The target is the ribosomal silencing factor RsfS from Armatimonadota: MKKTGVITAEEKLRVIASAADSVKAEEMVALDLRDLTIIADYFFICTGKSSIQIRAIADKVEEKMEERGLRKLRVEGYQEATWILLDYGDVVAHIMAAEQRAFYDIESFWSAAPRISIERLLEGQHESQRRTRHQDTVE

The starting minibinder had 64 residues: MEKLERKVEITLEVLRPMRKKAIEAYADSDDDDDDDFSYYYSLLRVIEIFMKKLIERYFEIMNQ

Modelled complex:
């Protein structure tokens, strides 16, 4: 990112997932929307245990994205902290309380979307750093 | 243009059941239970964001 000045939607998704994971977000899901809608390339969805943690997850996401020079286009629901939406253009993050997430069931509206492995997103951060050390042992 | 129009159609097909769910939450909120009204409001706001994004992205693509 630093030399090109451009960050891909996939890199945004990795940053968001890593930030949420670092604050112990639960039930993390990533949806690939590229074949279904133009409103975003990806949704990231996770659960926080309390309004305090939900705000903390949103704050950490914003912190890590700002370190990359990225500002959100809009935020919704931060004050109530039962469903915070962070819009980063081609990636939208949803940070929800378990009760609201179960009620809205927004994932079912996008049930045709392939799911992206959270484990691979988090490993991608690690593998990307390792590749910059010029080792050709990666698969 | 065929792929763009299809994605717009799919987006609108998603928004319709979301609006239906919001209407159901609003109908339930005419009791003294404020929880259902809060759920209506949250879903309504997200639907508005999705519509705004749909319009914004559509015009960005059409202006390329």
């Amino acid at each position: 990112m630093k030399k090109t000045g451009v960050i891909t939607a996939e890199e945004k998704l990795r940053v968001i997932a890593s930030a949420a994971d670092s604050v112990k977000a639960e039930e993390m899901v990533a949806l690939d929307l590229r074949d279904l809608t133009i409103i975003a390339d990806y949704f990231f969805i996770c659960t926080g245990k309390s309004s305090i943690q939900i705000r903390a997850i949103a704050d950490k996401v914003e912190e890590k994205m700002e370190e990359r020079g990225l500002r959100k286009l809009r935020v919704e629901g931060y004050q109530e902290a039962t469903w915070i939406l962070l819009d980063y253009g081609d990636v939208v993050a949803h940070i929800m309380a378990a009760e609201q997430r179960a009620f809205y069931d927004i994932e079912s509206f996008w049930s045709a979307a392939p799911r992206i492995s959270i484990e691979r997103l988090l490993e991608g951060q690690h593998e990307s750093q390792r590749r910059t050390r010029h080792q050709d042992t990666v698969e | 243009m065929e792929k763009l129009e299809r994605k717009v159609e799919i987006t609108l097909e998603v928004l319709r059941p979301m609006r239906k769910k919001a209407i159901e939450a609003y109908a339930d909120s005419d009791d003294d239970d404020d929880d259902d009204f809060s759920y209506y409001y949250s879903l309504l706001r997200v639907i508005e964001i999705f519509m705004k994004k749909l319009i914004e992205r559509y015009f960005e693509i059409m202006n390329q």

The site on RsfS spanned a loop from R34 to I39, a strand surface mixing hydrophobic W83 and L85 with charged R74, E76 and D87, and an aromatic helical patch of F103, Y104, F109 and W110. The binder lay across it with two helices. All structures and effects on binding described here came from computation, not measurement. Each design was built from, and compared with, the best so far, called the reference. Substituted positions always belong to the binder.

The first design changed T to L at position 11 and M to F at position 18, both in helix 1. T11 had hydrogen-bonded to target T37, and M18 had rested against target F109. The modelled interface deteriorated sharply, leaving no reliable binding pose. Leucine lacks threonine's hydroxyl and phenylalanine is rigid and bulky, so either could have been responsible.

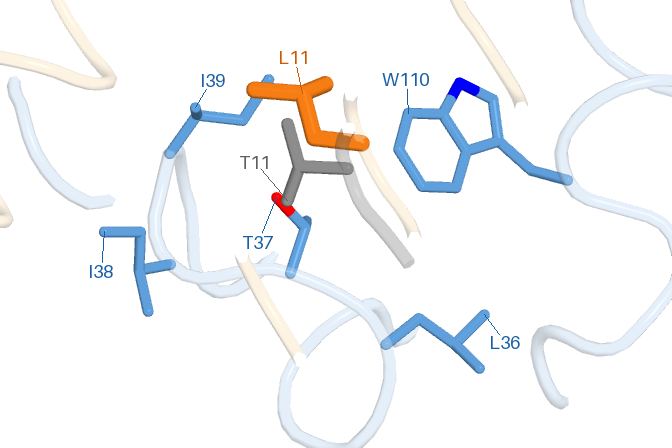
T to L at position 11, with the old side chain gray, the new one orange, and target L36, T37, I38, I39 and W110 blue. Here and below, any dashes link polar atoms that lie close in one sampled model; a bond that most other predictions lack is treated as absent in the text.

In helix 2, L to V at position 43 was paired with R to E at position 45. L43 had touched target W83 and Y104, while R45 had formed a salt bridge with target E76. A large deterioration followed in the model. Valine kept both neighbours, but E45 faced a like charge, making repulsion a plausible cause.

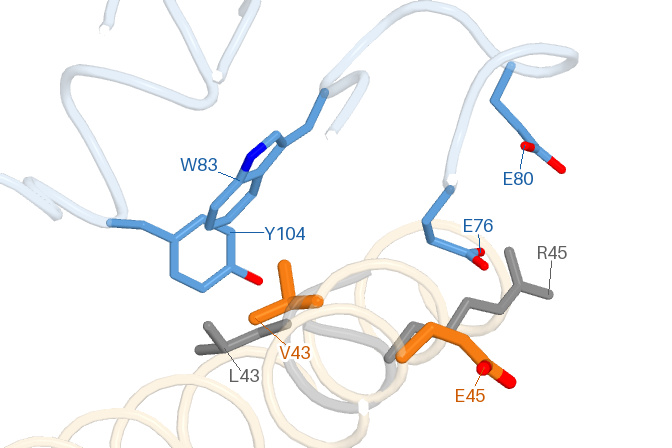
L to V at position 43 and R to E at position 45, beside target E76, W83 and Y104.

The next design combined L to I at position 43, V to A at position 46 and K to S at position 53. L43 and V46 had shared target W83, with V46 also reaching L85. K53 had paired with target D87 and hydrogen-bonded to the backbone of target I39 and G89. The modelled interface deteriorated greatly. Alanine no longer reached L85 and serine kept only a contact with I39, suggesting that these side chains were too short.

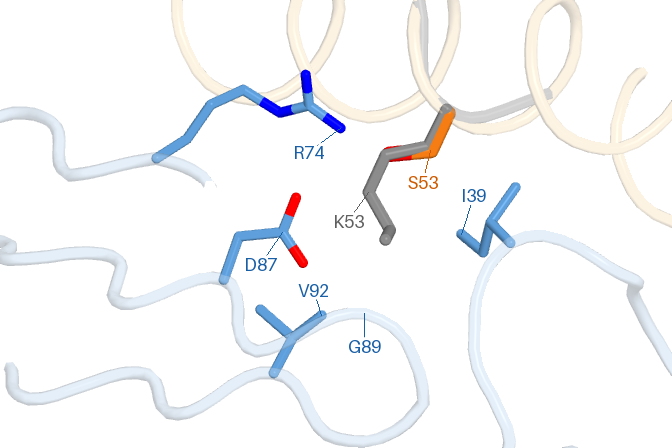
K to S at position 53, near target I39, D87 and G89.

R to P at position 45 replaced the partner of target E76, and Y to M at position 58 replaced a residue that grazed target I38. The predicted deterioration was severe. M58 still grazed I38, while proline touched E76 without a salt bridge. Lacking a backbone amide hydrogen, it probably also strained helix 2.

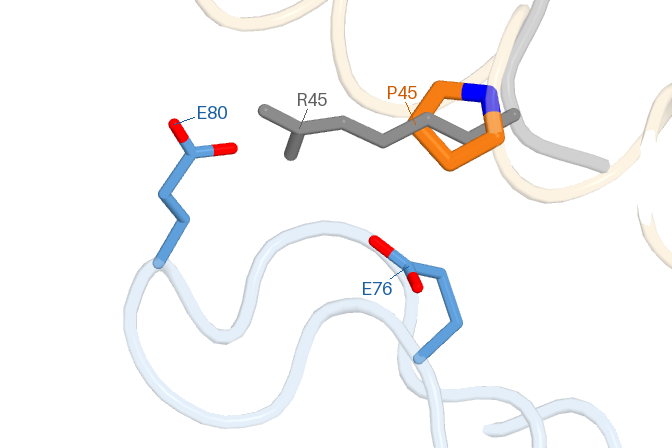
R to P at position 45, near target E76 and E80.

Another design changed R to I at position 45 and E to R at position 56, residues that had formed salt bridges with target E76 and R74 respectively. The modelled interface held about level, and the reference stayed. I45 lay against E76, and R56 found no lasting partner. Apparently neither bridge was essential.

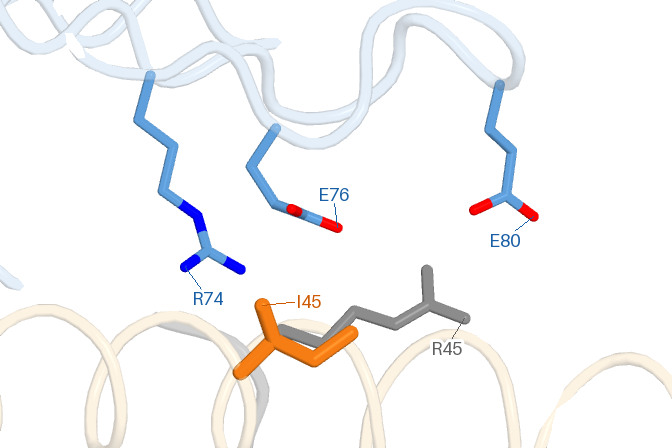
R to I at position 45, with target R74, E76 and E80.

L to F at position 54 came with Y to R at position 58. L54 had contacted target I38 and I39, and Y58 had brushed I38. Here the modelled interface deteriorated. F54 kept both contacts and R58 settled against I38, but binder L4 lost that residue, perhaps through crowding around the loop.

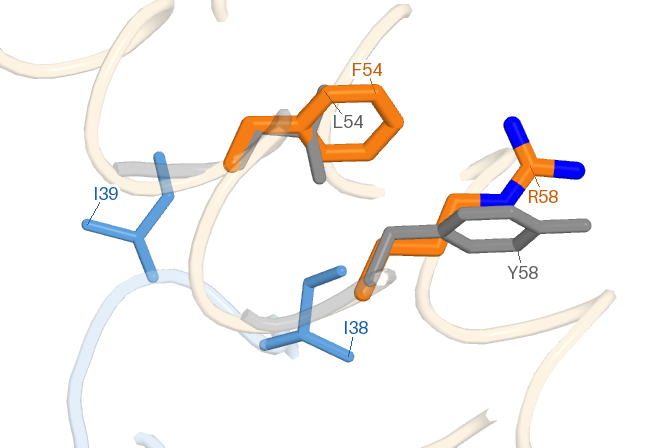
L to F at position 54 and Y to R at position 58, beside target I38 and I39.

Next came R to N at position 45, V to M at position 46 and E to Y at position 56. The charged residues had paired with target E76 and R74, and V46 had covered target W83 and L85. The result was a deterioration in the model. N45 hydrogen-bonded to E76, Y56 had no stable contact, and M46 traded L85 for target I106. Since losing both bridges had been tolerated, methionine's fit was a reasonable suspect.

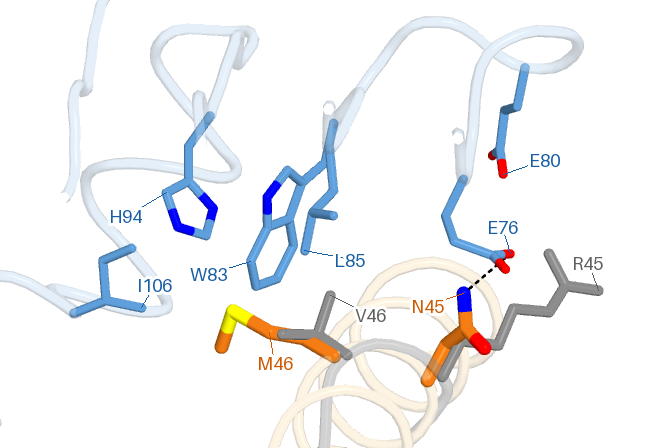
V to M at position 46 and R to N at position 45, with target E76, W83, L85 and I106.

K to Y at position 21 was tested with R to F at position 57. K21 had touched target F103 and Y104 and hydrogen-bonded to the F103 backbone, while R57 had leaned on target I38. The modelled interface deteriorated drastically. The binder could not be placed with confidence, so there were no contacts to explain why.

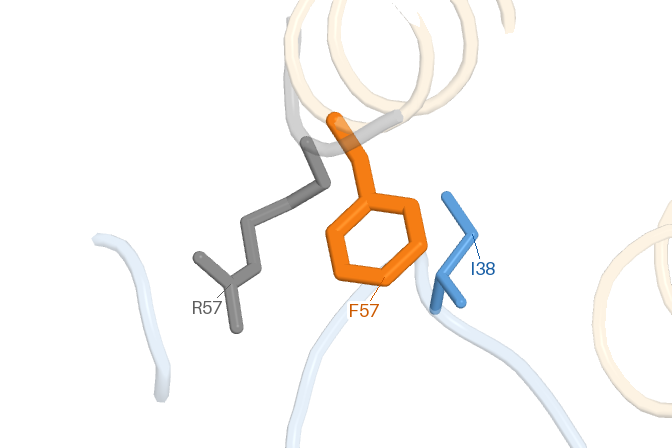
R to F at position 57, beside target I38.

A further design changed K to A at position 53, L to F at position 54 and I to T at position 61. K53 had bonded to target D87, I39 and G89, and the other two had shared target I38. The predicted interface deteriorated steeply. A53 only skimmed the target, F54 lost I39, and T61 made no steady contact. Losing lysine's polar bonds was again a likely contributor, though it was not tested alone.

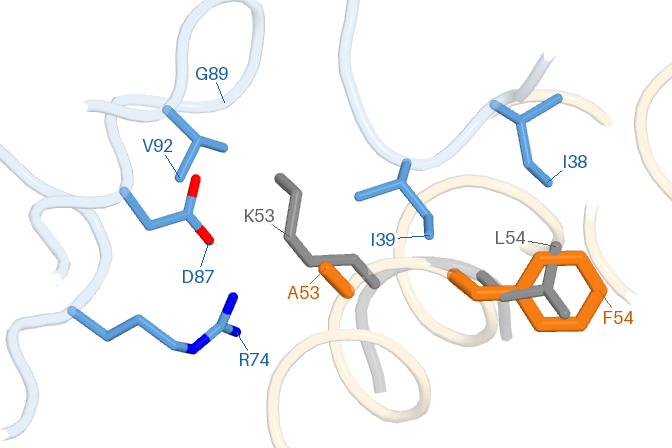
K to A at position 53 and L to F at position 54, near target I38, I39, D87 and G89.

L to A at position 43 was combined with R to K at position 57. L43 had contacted target W83 and Y104, and R57 target I38. The modelled interface improved, and this design became the reference. Both new residues kept those partners. Binder M18 gained target I106 and binder A22 gained Y104, while binder Y39 exchanged target F103 and Y104 for T82. The smaller alanine may have let the helices resettle, but the two substitutions could not be separated.

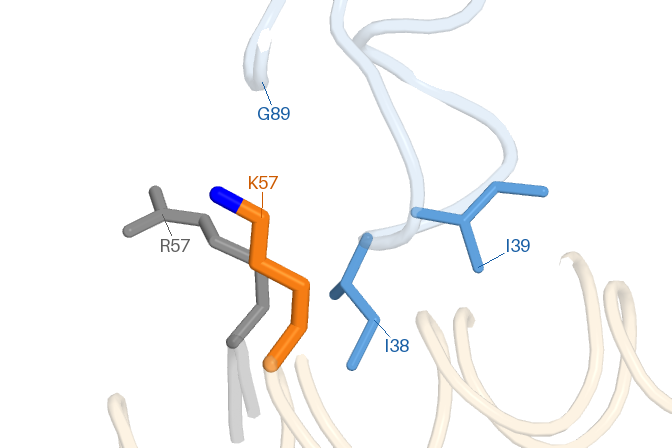
R to K at position 57, with target I38, I39 and G89.

With A43 and K57 carried forward, the next substitutions were D to G at position 34, D to L at position 36 and S to K at position 42. The two loop aspartates had no steady partners, and S42 had touched target E80. In the model, the interface deteriorated. K42 bridged to E80 and met target W83, but the recent gains of binder M18 and A22 vanished. The new loop residues stayed off the target, so any harm from them was presumably indirect.

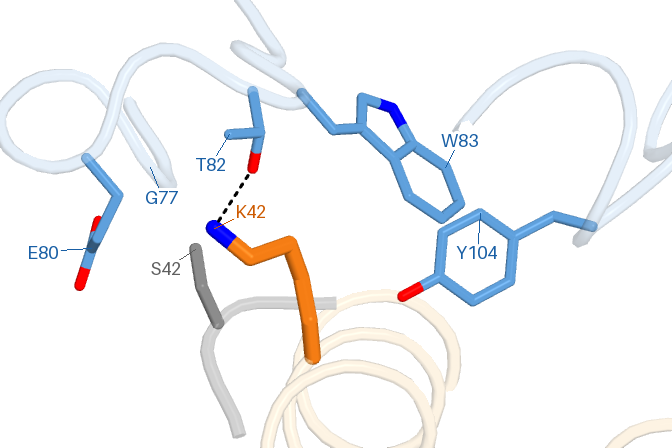
S to K at position 42, near target E80, W83 and Y104.

D to L at position 36 was then paired with K to E at position 52. D36 had no regular contact, whereas K52 had sat near the like charge of target R74. The modelled interface deteriorated, even though E52 formed a salt bridge with R74. The contacts did not explain this, but L36, still without a partner, may have suited the acidic loop poorly.

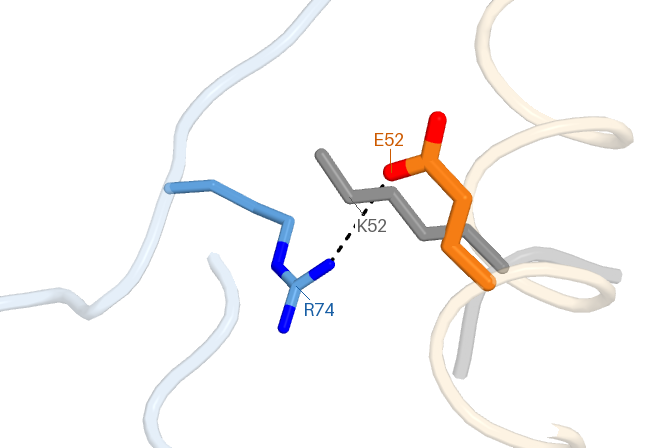
K to E at position 52, beside target R74.

The following design changed K to Y at position 7, I to W at position 10 and I to A at position 49. K7 had lain along target D35 to I38, hydrogen-bonding to the R34 backbone. I10 had touched target L36, and I49 target R74, E76 and L85. The modelled interface deteriorated badly. Y7 kept only I38, W10 hardly reached L36, and A49 kept only E76, so the cost was probably shared.

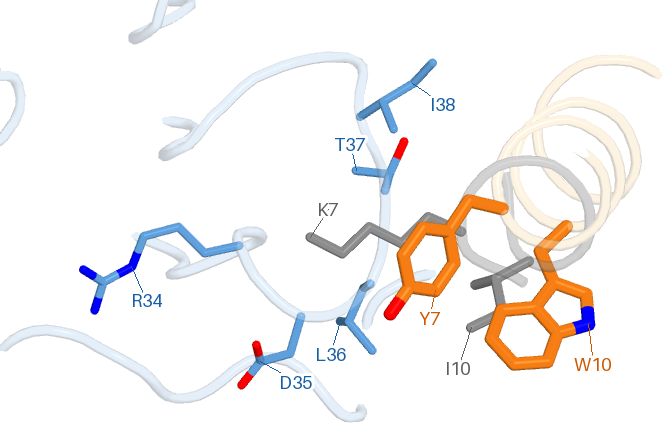
K to Y at position 7 and I to W at position 10, along target R34 to I38.

T to K at position 11, M to Y at position 18 and L to Y at position 54 came together. T11 had bonded to target T37, M18 had touched target I106 and F109, and L54 target I38 and I39. A major deterioration left the model without a trustworthy pose. As in the first design, T11 had been replaced and position 18 made aromatic, hinting at little spare room along helix 1.

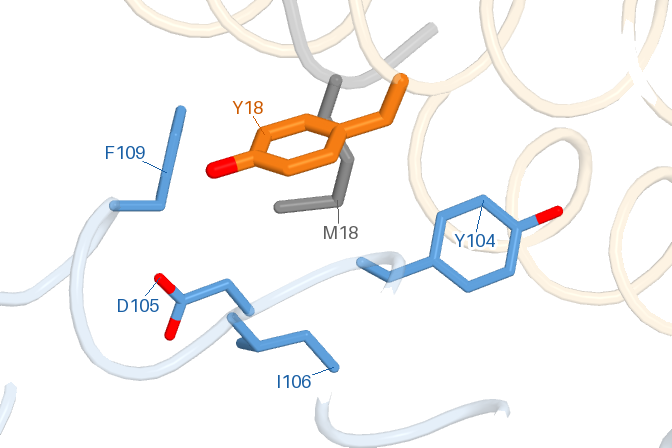
M to Y at position 18, near target Y104, I106 and F109.

Also in helix 1, P to Q at position 17 accompanied A to I at position 25. P17 had rested on target F109, and A25 on target F103. The modelled interface improved, and both substitutions entered the reference. Q17 retained F109, while I25 and binder M18 and K21 gained contacts with target Y104, although K21 lost its hydrogen bond to F103. Removing proline may have steadied the helix, and isoleucine offered more hydrophobic surface.

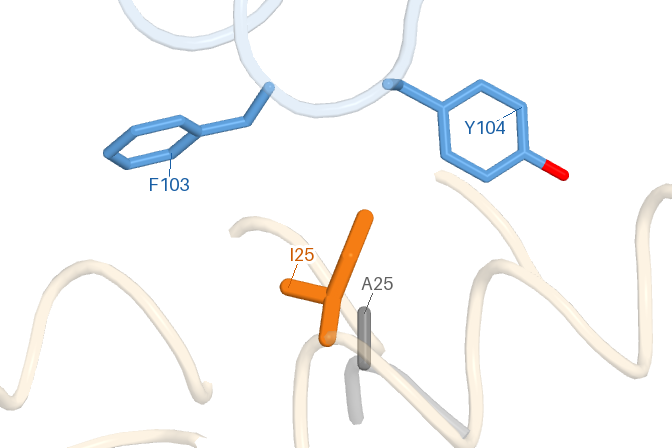
A to I at position 25, beside target F103 and Y104, with the old binder laid onto the new pose.

On that background came D to L at position 30, S to K at position 42 and A to L at position 43. D30 had no stable partner, S42 now touched target W83, and A43 touched target Y104. An improvement in the modelled interface made this the reference. L30 stayed free and the restored L43 kept Y104. K42 bridged to target E76, hydrogen-bonded to the W83 backbone and lay against W83 and Y104, while binder K21 bonded to the backbone of target F103 and Y104. Lysine had paired with E80 in its earlier appearance, so any benefit probably depended on the surrounding sequence.

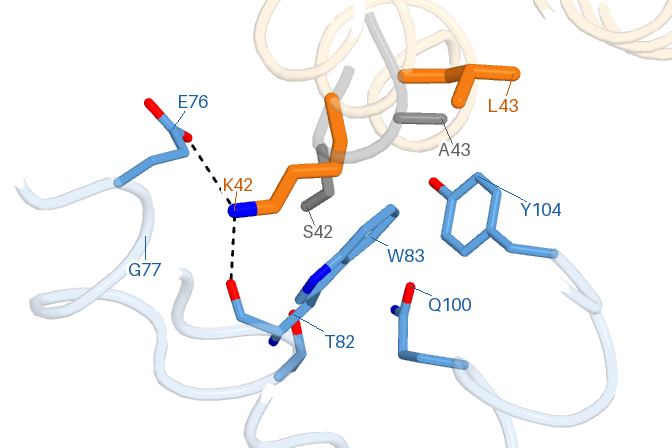
S to K at position 42 and A to L at position 43, with target E76, W83 and Y104.

Y to R at position 39 was joined by E to K at position 48 and K to E at position 52. Only Y39 had steady contacts, with target Q100, F103 and Y104, including a hydrogen bond to Q100. The modelled interface scarcely changed in quality, and the reference stood. R39 exchanged Q100 for a salt bridge with target E99, seemingly an even trade. K48 remained free, and E52 grazed target R74.

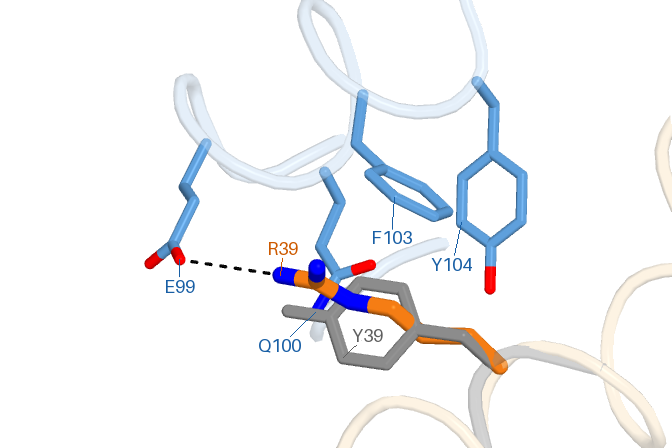
Y to R at position 39, near target E99, Q100, F103 and Y104.

Y to R at position 39 was also tried with D to G at position 32 and D to E at position 35. Y39 had the same partners, and neither loop aspartate had any. The predicted outcome was essentially neutral, so nothing was carried forward. R39 again bridged to target E99, but E35 brought a like charge near it and binder I25 lost target Y104, changes that may have balanced out.

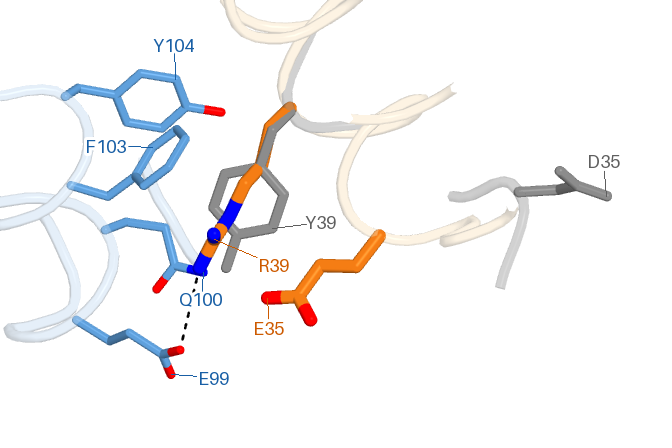
Y to R at position 39 and D to E at position 35, with target E99, Q100, F103 and Y104.

The best design carried Q17, I25, L30, K42 and K57, and its confidently modelled interface was greatly improved over the start: MEKLERKVEITLEVLRQMRKKAIEIYADSLDDDDDDFSYYYKLLRVIEIFMKKLIEKYFEIMNQ

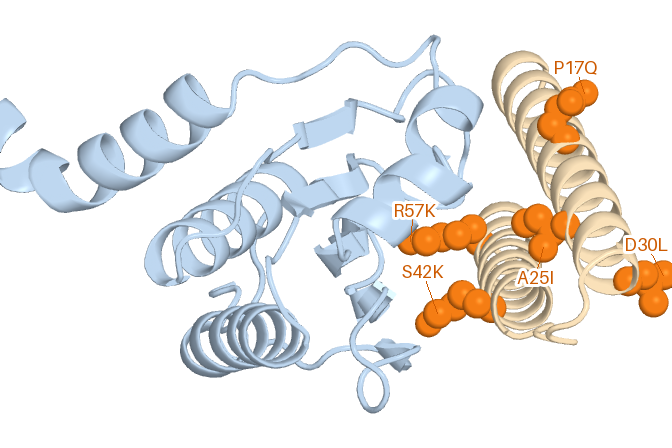
The whole final complex, with the target pale blue, the binder pale orange and side chains that differ from the start as orange spheres.

Because substitutions always came in groups, the preferences of single positions remained inferences. At the target's R34 to I39 loop, the predictions favored binder K7 and T11 for hydrogen bonds, surrounded by aliphatic I10, L54 and I61. Over the strands, they favored hydrophobic V46, I49 and F50, with a long, positive K53 reaching target D87 and, in the final setting, K42 reaching target E76. At the aromatic patch, they favored a proline-free helix presenting flexible M18, hydrogen-bonding K21 and hydrophobic I25, with tyrosine or arginine at position 39 and leucine or alanine at 43. The salt bridges from positions 45 and 56 appeared dispensable. The predictions went against designs with glutamate or proline at 45, shortened side chains at 46, 49 or 53, leucine at 36, or aromatic rings at 7, 10, 18, 21, 54 or 57.